A tryptophan near the end of a helix offers its broad indole ring to the binder at this site on a CMP/dCMP-type deaminase domain-containing protein from Alphaproteobacteria.

Target sequence: MSGKWDTRYLKLAREVATWSKDRSTQVGAVIILEDNTPGPYGFNGFPRAVDDDADERHARPLKYDWTEHAERNAIFHAARVGVRLSGASIYVTHFPCSDCSRAIIQSGIKEIVVDAKSKEDPDFAERWGEIQTQEVMLKEASVRWRFAIVND

Starting minibinder, 92 residues: GDEEEEEEEREPRRMSPSFKAMLLEMLEDAGLVDENYAEEVARYMRELEDNPDNLFTVEQMMAMFNLIREVMRANGGPIDLTPEEREERRRQ

The two are predicted to dock like this:
Amino acid sequence: MSGKWDTRYLKLAREVATWSKDRSTQVGAVIILEDNTPGPYGFNGFPRAVDDDADERHARPLKYDWTEHAERNAIFHAARVGVRLSGASIYVTHFPCSDCSRAIIQSGIKEIVVDAKSKEDPDFAERWGEIQTQEVMLKEASVRWRFAIVND
Amino acid sequence: GDEEEEEEEREPRRMSPSFKAMLLEMLEDAGLVDENYAEEVARYMRELEDNPDNLFTVEQMMAMFNLIREVMRANGGPIDLTPEEREERRRQ
């Protein structure tokens, strides 16, 4: 995939992230199918039809019980519409947590492309220091990952 | 169910200018490489250009990407026109 398409698909993931109502971090994901075309997408938020206007549900620590991750939402979007993910790539605004990394592996996705802009987040260094499990499991499952820069 | 999915996808969102510009370029290239889609592409490009508030539903945005995906599949993959190729096709 050329750098032009990395830019296009990361811009799509960024746009999807703007759809999130999360009050802290808006995360977006788009899955690029094996034929290199865009398909399923997801952003972090409460599950479909769940009331996300109630302030108490957005407060810590309760918000973590209510909120689904962008990556898992994209994978379940594929399941709902019947789209094969084997060999696909996932473009994400932020590096996936261990739970999402497991979902990515189990779905048959082979590549993760992360927006390099996430390195500018205030908490990036802390989060990056905690990715040892994800790094090991992704490597063992032969799921590639890389940071990419959005070129304007 | 389906009603719940439709409600989320029908909520209007403000489209960012840089994303809009990218989407217009991708739509134009799709229409230039496959005349069978030129009219549908033109309709979507007008929808993008004739919306001064930049308010679009998720359904609208993804319909445009689905069209682009359909043209890419017919083309055998992603569409990459050089500026010269784009200009040449515009003249036809």

That tryptophan is Trp19, and the target's Glu15, Leu12, Arg8 and Trp5 precede it along the helix. Beside them lie a loop including Asp35 to Pro38 and a strand bearing Tyr41. The binder covers this surface mainly with its second and fourth helices. Structures and outcomes alike are computed rather than measured, with binding changes reflecting how a model rates each interface.

## Design 1: Arg13Lys and Phe19Met

Arg13Lys with Phe19Met lowers predicted affinity, so the starting design stays. In a binder loop, lysine still rests against the target's Trp19 but loses arginine's hydrogen bond to its backbone. On helix 2, methionine meets the target's Leu12 and Glu15 as phenylalanine does, while binder Ser18 gains a hydrogen bond to target Lys11. Either the lost bond or the lost ring could be responsible.

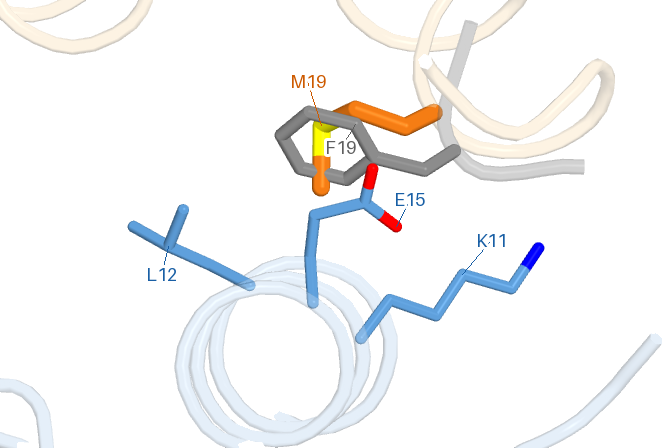
Phe19Met, with the old side chain gray, the new one orange, and target Lys11, Leu12 and Glu15 blue. Throughout, dashed lines are the polar contacts of just the one model drawn; a bond that most other predictions lack is treated as absent in the text.

## Design 2: Met22Trp and Pro78Met

With Met22Trp and Pro78Met, the design ranks far lower. Originally, Met22 on helix 2 lies against the target's Arg8 and Lys11, and the loop residue Pro78 against its Trp5 and Asn36. The mutant cannot be placed reliably, so crowding by the indole or loosening of the loop remains conjecture.

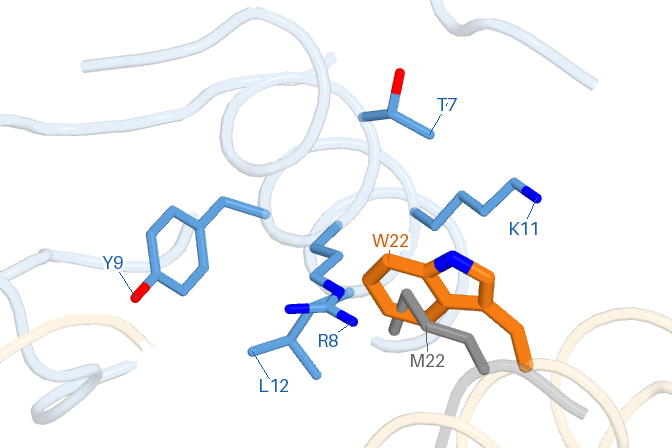
Met22Trp near target Arg8, Lys11 and Leu12.

## Design 3: Met61Ile

Met61Ile raises predicted affinity and gives the best design so far. Both side chains reach from helix 4 to the target's Trp19, so the contacts alone do not explain the gain. Branched isoleucine has fewer rotatable bonds and may offer the ring a firmer surface.

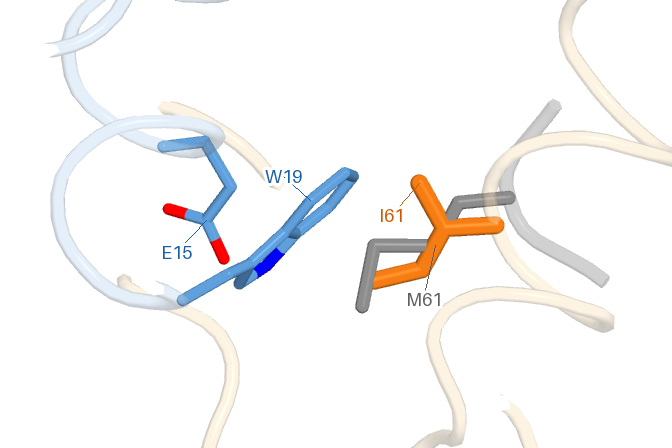
Met61Ile beside target Glu15 and Trp19.

## Design 4: Glu25Gln and Met72Gln

Adding Glu25Gln and Met72Gln makes predicted affinity much lower. Helix 2 loses the salt bridge from Glu25 to the target's Arg8. On helix 4, Met72 spans the target's Trp5, Thr37 and Pro38, whereas the more polar glutamine keeps only Trp5. The binder also shifts, and its Asp80 loses a hydrogen bond to Trp5. The effects of charge and packing cannot be separated here.

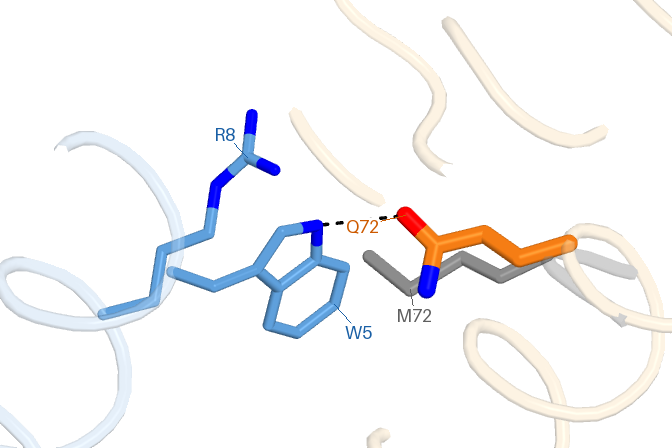
Met72Gln near target Trp5 and Arg8, with the old binder laid onto the new pose.

## Design 5: Glu4Ile and Phe19Tyr

The pair Glu4Ile and Phe19Tyr ranks far below the best design so far. Beforehand, Glu4 on helix 1 touches the target's Ala49, and Phe19 its Leu12 and Glu15. Afterwards there is no trustworthy arrangement to inspect. Burying tyrosine's hydroxyl could be costly, but Ile4 may also contribute.

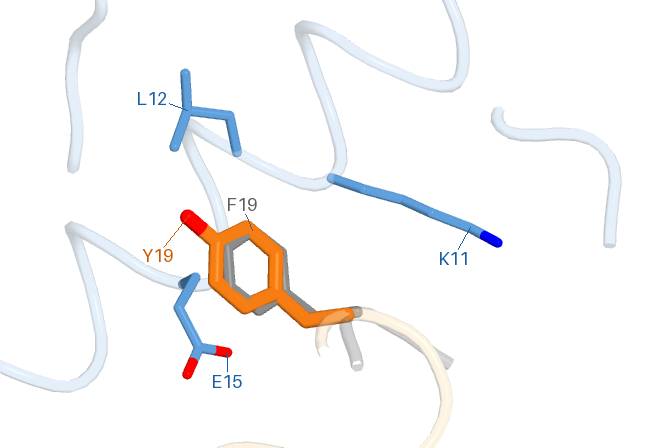
Phe19Tyr with target Lys11, Leu12 and Glu15.

## Design 6: Phe19Met

When Phe19Met alone is added to the Ile61 design, predicted affinity is far lower. Methionine still reaches the target's Leu12 and Glu15, and binder Arg86 is no longer near the like-charged target Arg8, which should hardly hurt. The likely inference is that a flat, rigid ring fills this spot better than a flexible chain.

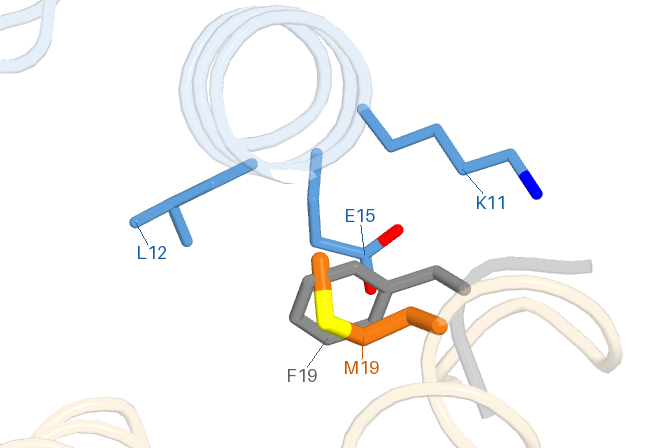
Phe19Met against target Lys11, Leu12 and Glu15.

## Design 7: Arg14Lys and Arg69Ile

Arg14Lys and Arg69Ile together rank much lower. Loop position 14 loses only a glancing contact with the target's Glu15. On helix 4, Arg69 lies along the target's Thr37 and hydrogen bonds to the Pro38 backbone; isoleucine touches Asn36 and Pro38 but cannot make that bond. The binder moves, losing salt bridges to target Arg48 and Asp35 while gaining one to Arg8. Position 69 seems the likelier cause, though it is not isolated.

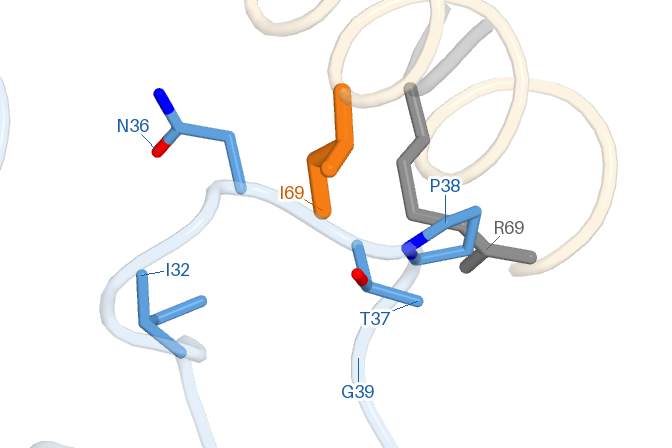
Arg69Ile by target Asn36, Thr37 and Pro38.

## Design 8: Val58Ile and Phe65Leu

Val58Ile and Phe65Leu together rank higher, and both mutations are carried forward with Ile61. These helix 4 positions keep their target partners, Trp19 for 58 and Leu12 for 65. Isoleucine's extra carbon may fill space beside the indole, or the smaller leucine may let the helix settle better. Neither can take the credit alone.

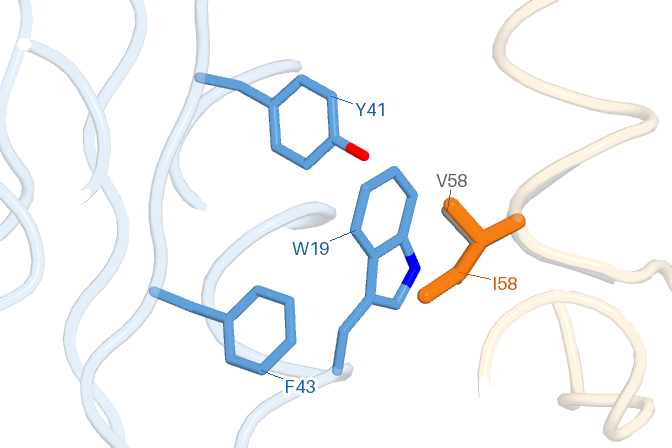
Val58Ile near target Trp19, Tyr41 and Phe43.

## Design 9: Arg73Trp

With Arg73Trp, predicted affinity is lower. The salt bridge from helix 4 to the target's Asp35 becomes a hydrogen bond from an uncharged ring. Binder Asp80 also lets go of target Trp5, although the backbone of binder Leu81 gains a bond to target Lys4. The aspartate probably prefers a positive partner.

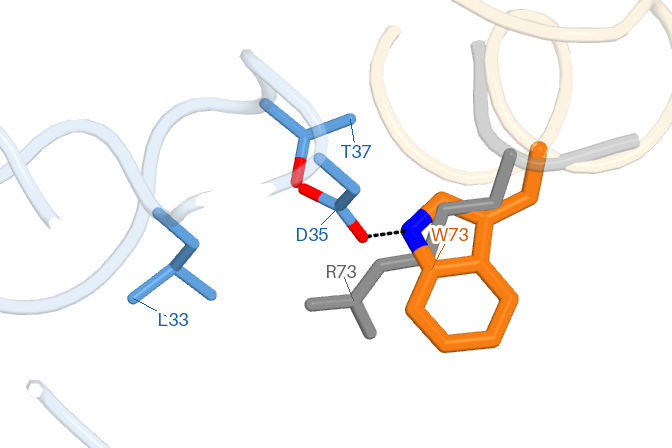
Arg73Trp beside target Leu33, Asp35 and Thr37.

## Design 10: Asp80Asn

Asp80Asn leaves predicted affinity essentially unchanged and is not kept. This loop residue retains its hydrogen bond to the target's Trp5 but gives up its packing there and its salt bridge to Lys4. The negative charge appears dispensable.

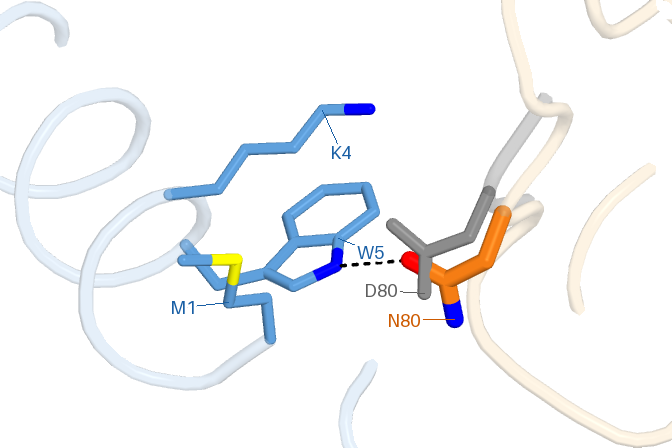
Asp80Asn with target Met1, Lys4 and Trp5.

## Design 11: Met15Gln and Met62Glu

Combining Met15Gln with Met62Glu yields a far lower rank. Loop residue 15 goes from grazing the target's Glu15 to packing and hydrogen bonding with it, while binder Ser16 loses its backbone bond to that glutamate. On helix 4, Glu62 stays against the target's Tyr41 and adds a hydrogen bond. Stripping water from a carboxylate beside an aromatic surface may cost more than the bond repays, though either mutation could be responsible.

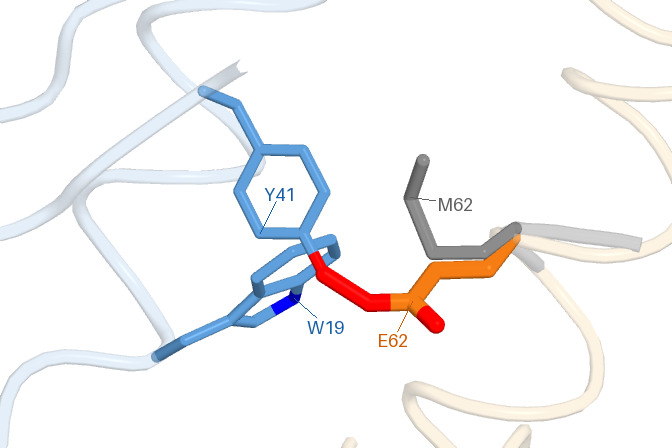
Met62Glu near target Trp19 and Tyr41.

## Design 12: Asn36Arg

Asn36Arg ranks about level with the best design so far, which stays. This position on the binder's helix 3 has no lasting contact with the target as either residue, consistent with the lack of effect.

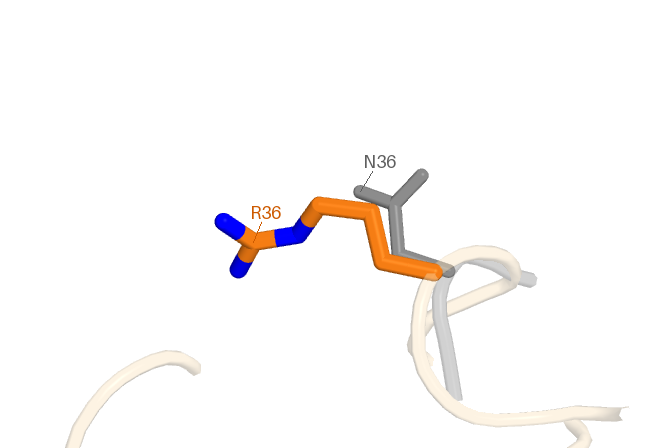
Asn36Arg, with no target residue close enough to draw.

## Design 13: Arg13Val

Arg13Val makes no appreciable difference to predicted affinity and is set aside. Valine keeps the binder loop against the target's Trp19 without arginine's hydrogen bond to its backbone. That bond therefore seems optional, which points toward Phe19Met as the trouble in design 1.

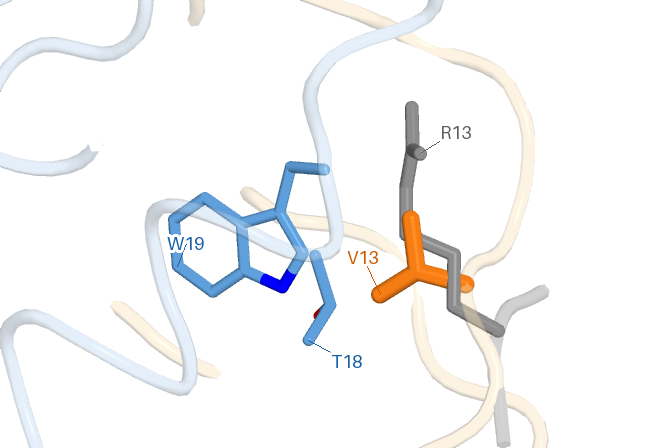
Arg13Val beside target Thr18 and Trp19.

## Design 14: Ser16Thr

After Ser16Thr, the rank is much the same, and serine stays. Threonine preserves this loop position's backbone and side-chain hydrogen bonds to the target's Glu15 and adds packing against it. Elsewhere, binder Ser18 gains a bond to target Lys11 and binder Met72 leaves target Pro38, with no evident net benefit.

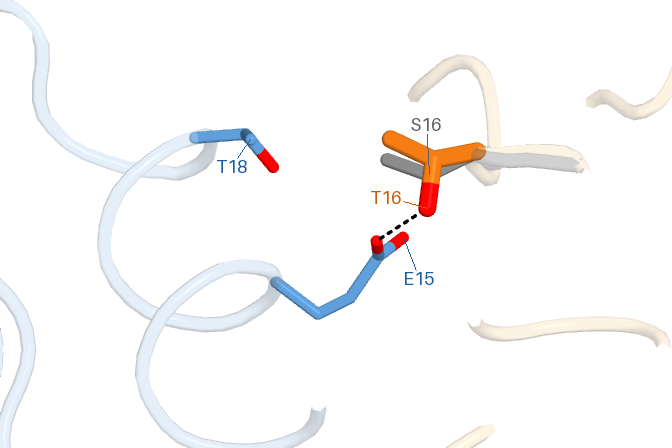
Ser16Thr with target Glu15 and Thr18.

## Design 15: Glu9Arg and Arg13Val

Glu9Arg plus Arg13Val holds predicted affinity about steady, and neither is adopted. Glu9 on helix 1 only brushes the target's Tyr41, whereas Arg9 lies against Trp19 and bonds to its backbone. This replaces the bond lost with Val13, but since valine alone is tolerated, there is apparently little to rescue.

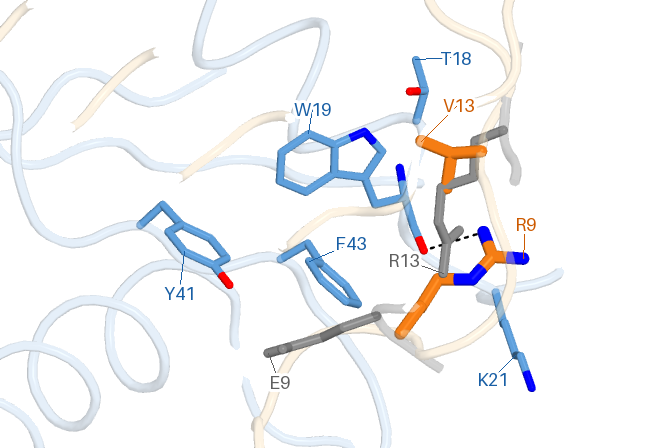
Arg13Val and Glu9Arg near target Trp19, Lys21 and Tyr41.

## Design 16: Glu5Asp and Met62Val

The design with Glu5Asp and Met62Val ranks about the same and is not carried forward. On helix 1, the shorter aspartate leaves the target's Arg48 and just skims Ala49. Valine maintains contact with target Tyr41. Set beside design 11, this suggests that nonpolar character matters more than length at position 62.

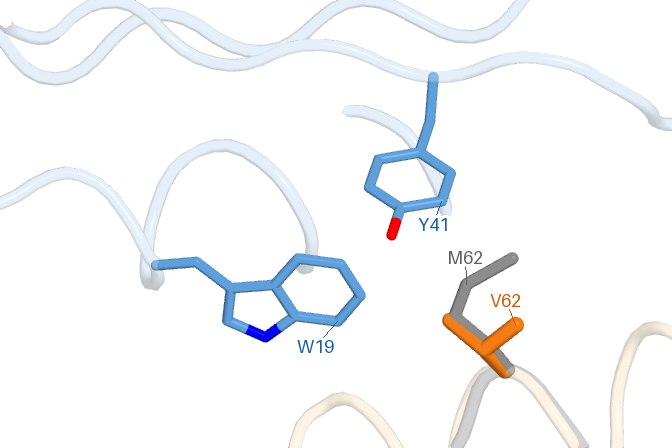
Met62Val beside target Trp19 and Tyr41.

## Design 17: Glu8Asp and Pro78Met

With Glu8Asp and Pro78Met, predicted affinity hardly moves. Shortening residue 8 on helix 1 withdraws a negative charge from the target's Asp52, and binder Glu9 gains a hydrogen bond to target Tyr41. Met78 keeps proline's target partners, Trp5 and Asn36, and adds Met1. Its tolerance here makes Met22Trp the likelier culprit in design 2.

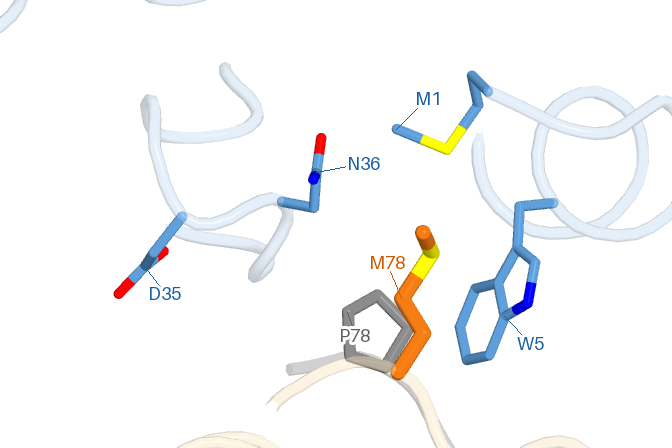
Pro78Met among target Met1, Trp5, Asp35 and Asn36.

## The best design and what the target favors

Design 8 is the best overall. It carries Val58Ile, Met61Ile and Phe65Leu, ranks far higher than the start, and has a confidently predicted interface.

Final sequence: GDEEEEEEEREPRRMSPSFKAMLLEMLEDAGLVDENYAEEVARYMRELEDNPDNLFTIEQIMAMLNLIREVMRANGGPIDLTPEEREERRRQ

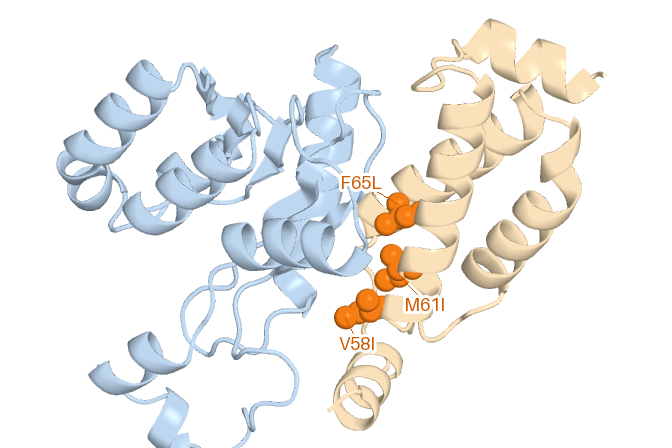
The whole final complex, with the target pale blue, the binder pale orange, and side chains that differ from the start as orange spheres.

The predictions favor branched aliphatic side chains along the binder's helix 4, with Ile58 and Ile61 against the target's Trp19 and Leu65 against its Leu12. Only Ile61 is shown to help on its own. They also favor phenylalanine at binder position 19, over target Leu12 and Glu15, and probably a nonpolar residue at 62, facing target Tyr41.

Around this core, the predictions support keeping binder Arg73 paired with target Asp35. Less certainly, because the mutations come in pairs, they support binder Met22 and Glu25 by target Arg8, Arg69 at the backbone of target Pro38, and Met72 between target Trp5 and the neighboring loop. Binder positions 5, 8, 9, 13, 16, 36, 78 and 80 appear to tolerate some change. What the predictions seem to disfavor is extra bulk at 22, a negative charge at 62, replacing the phenyl ring at 19, and removing the arginines that engage the target's loop.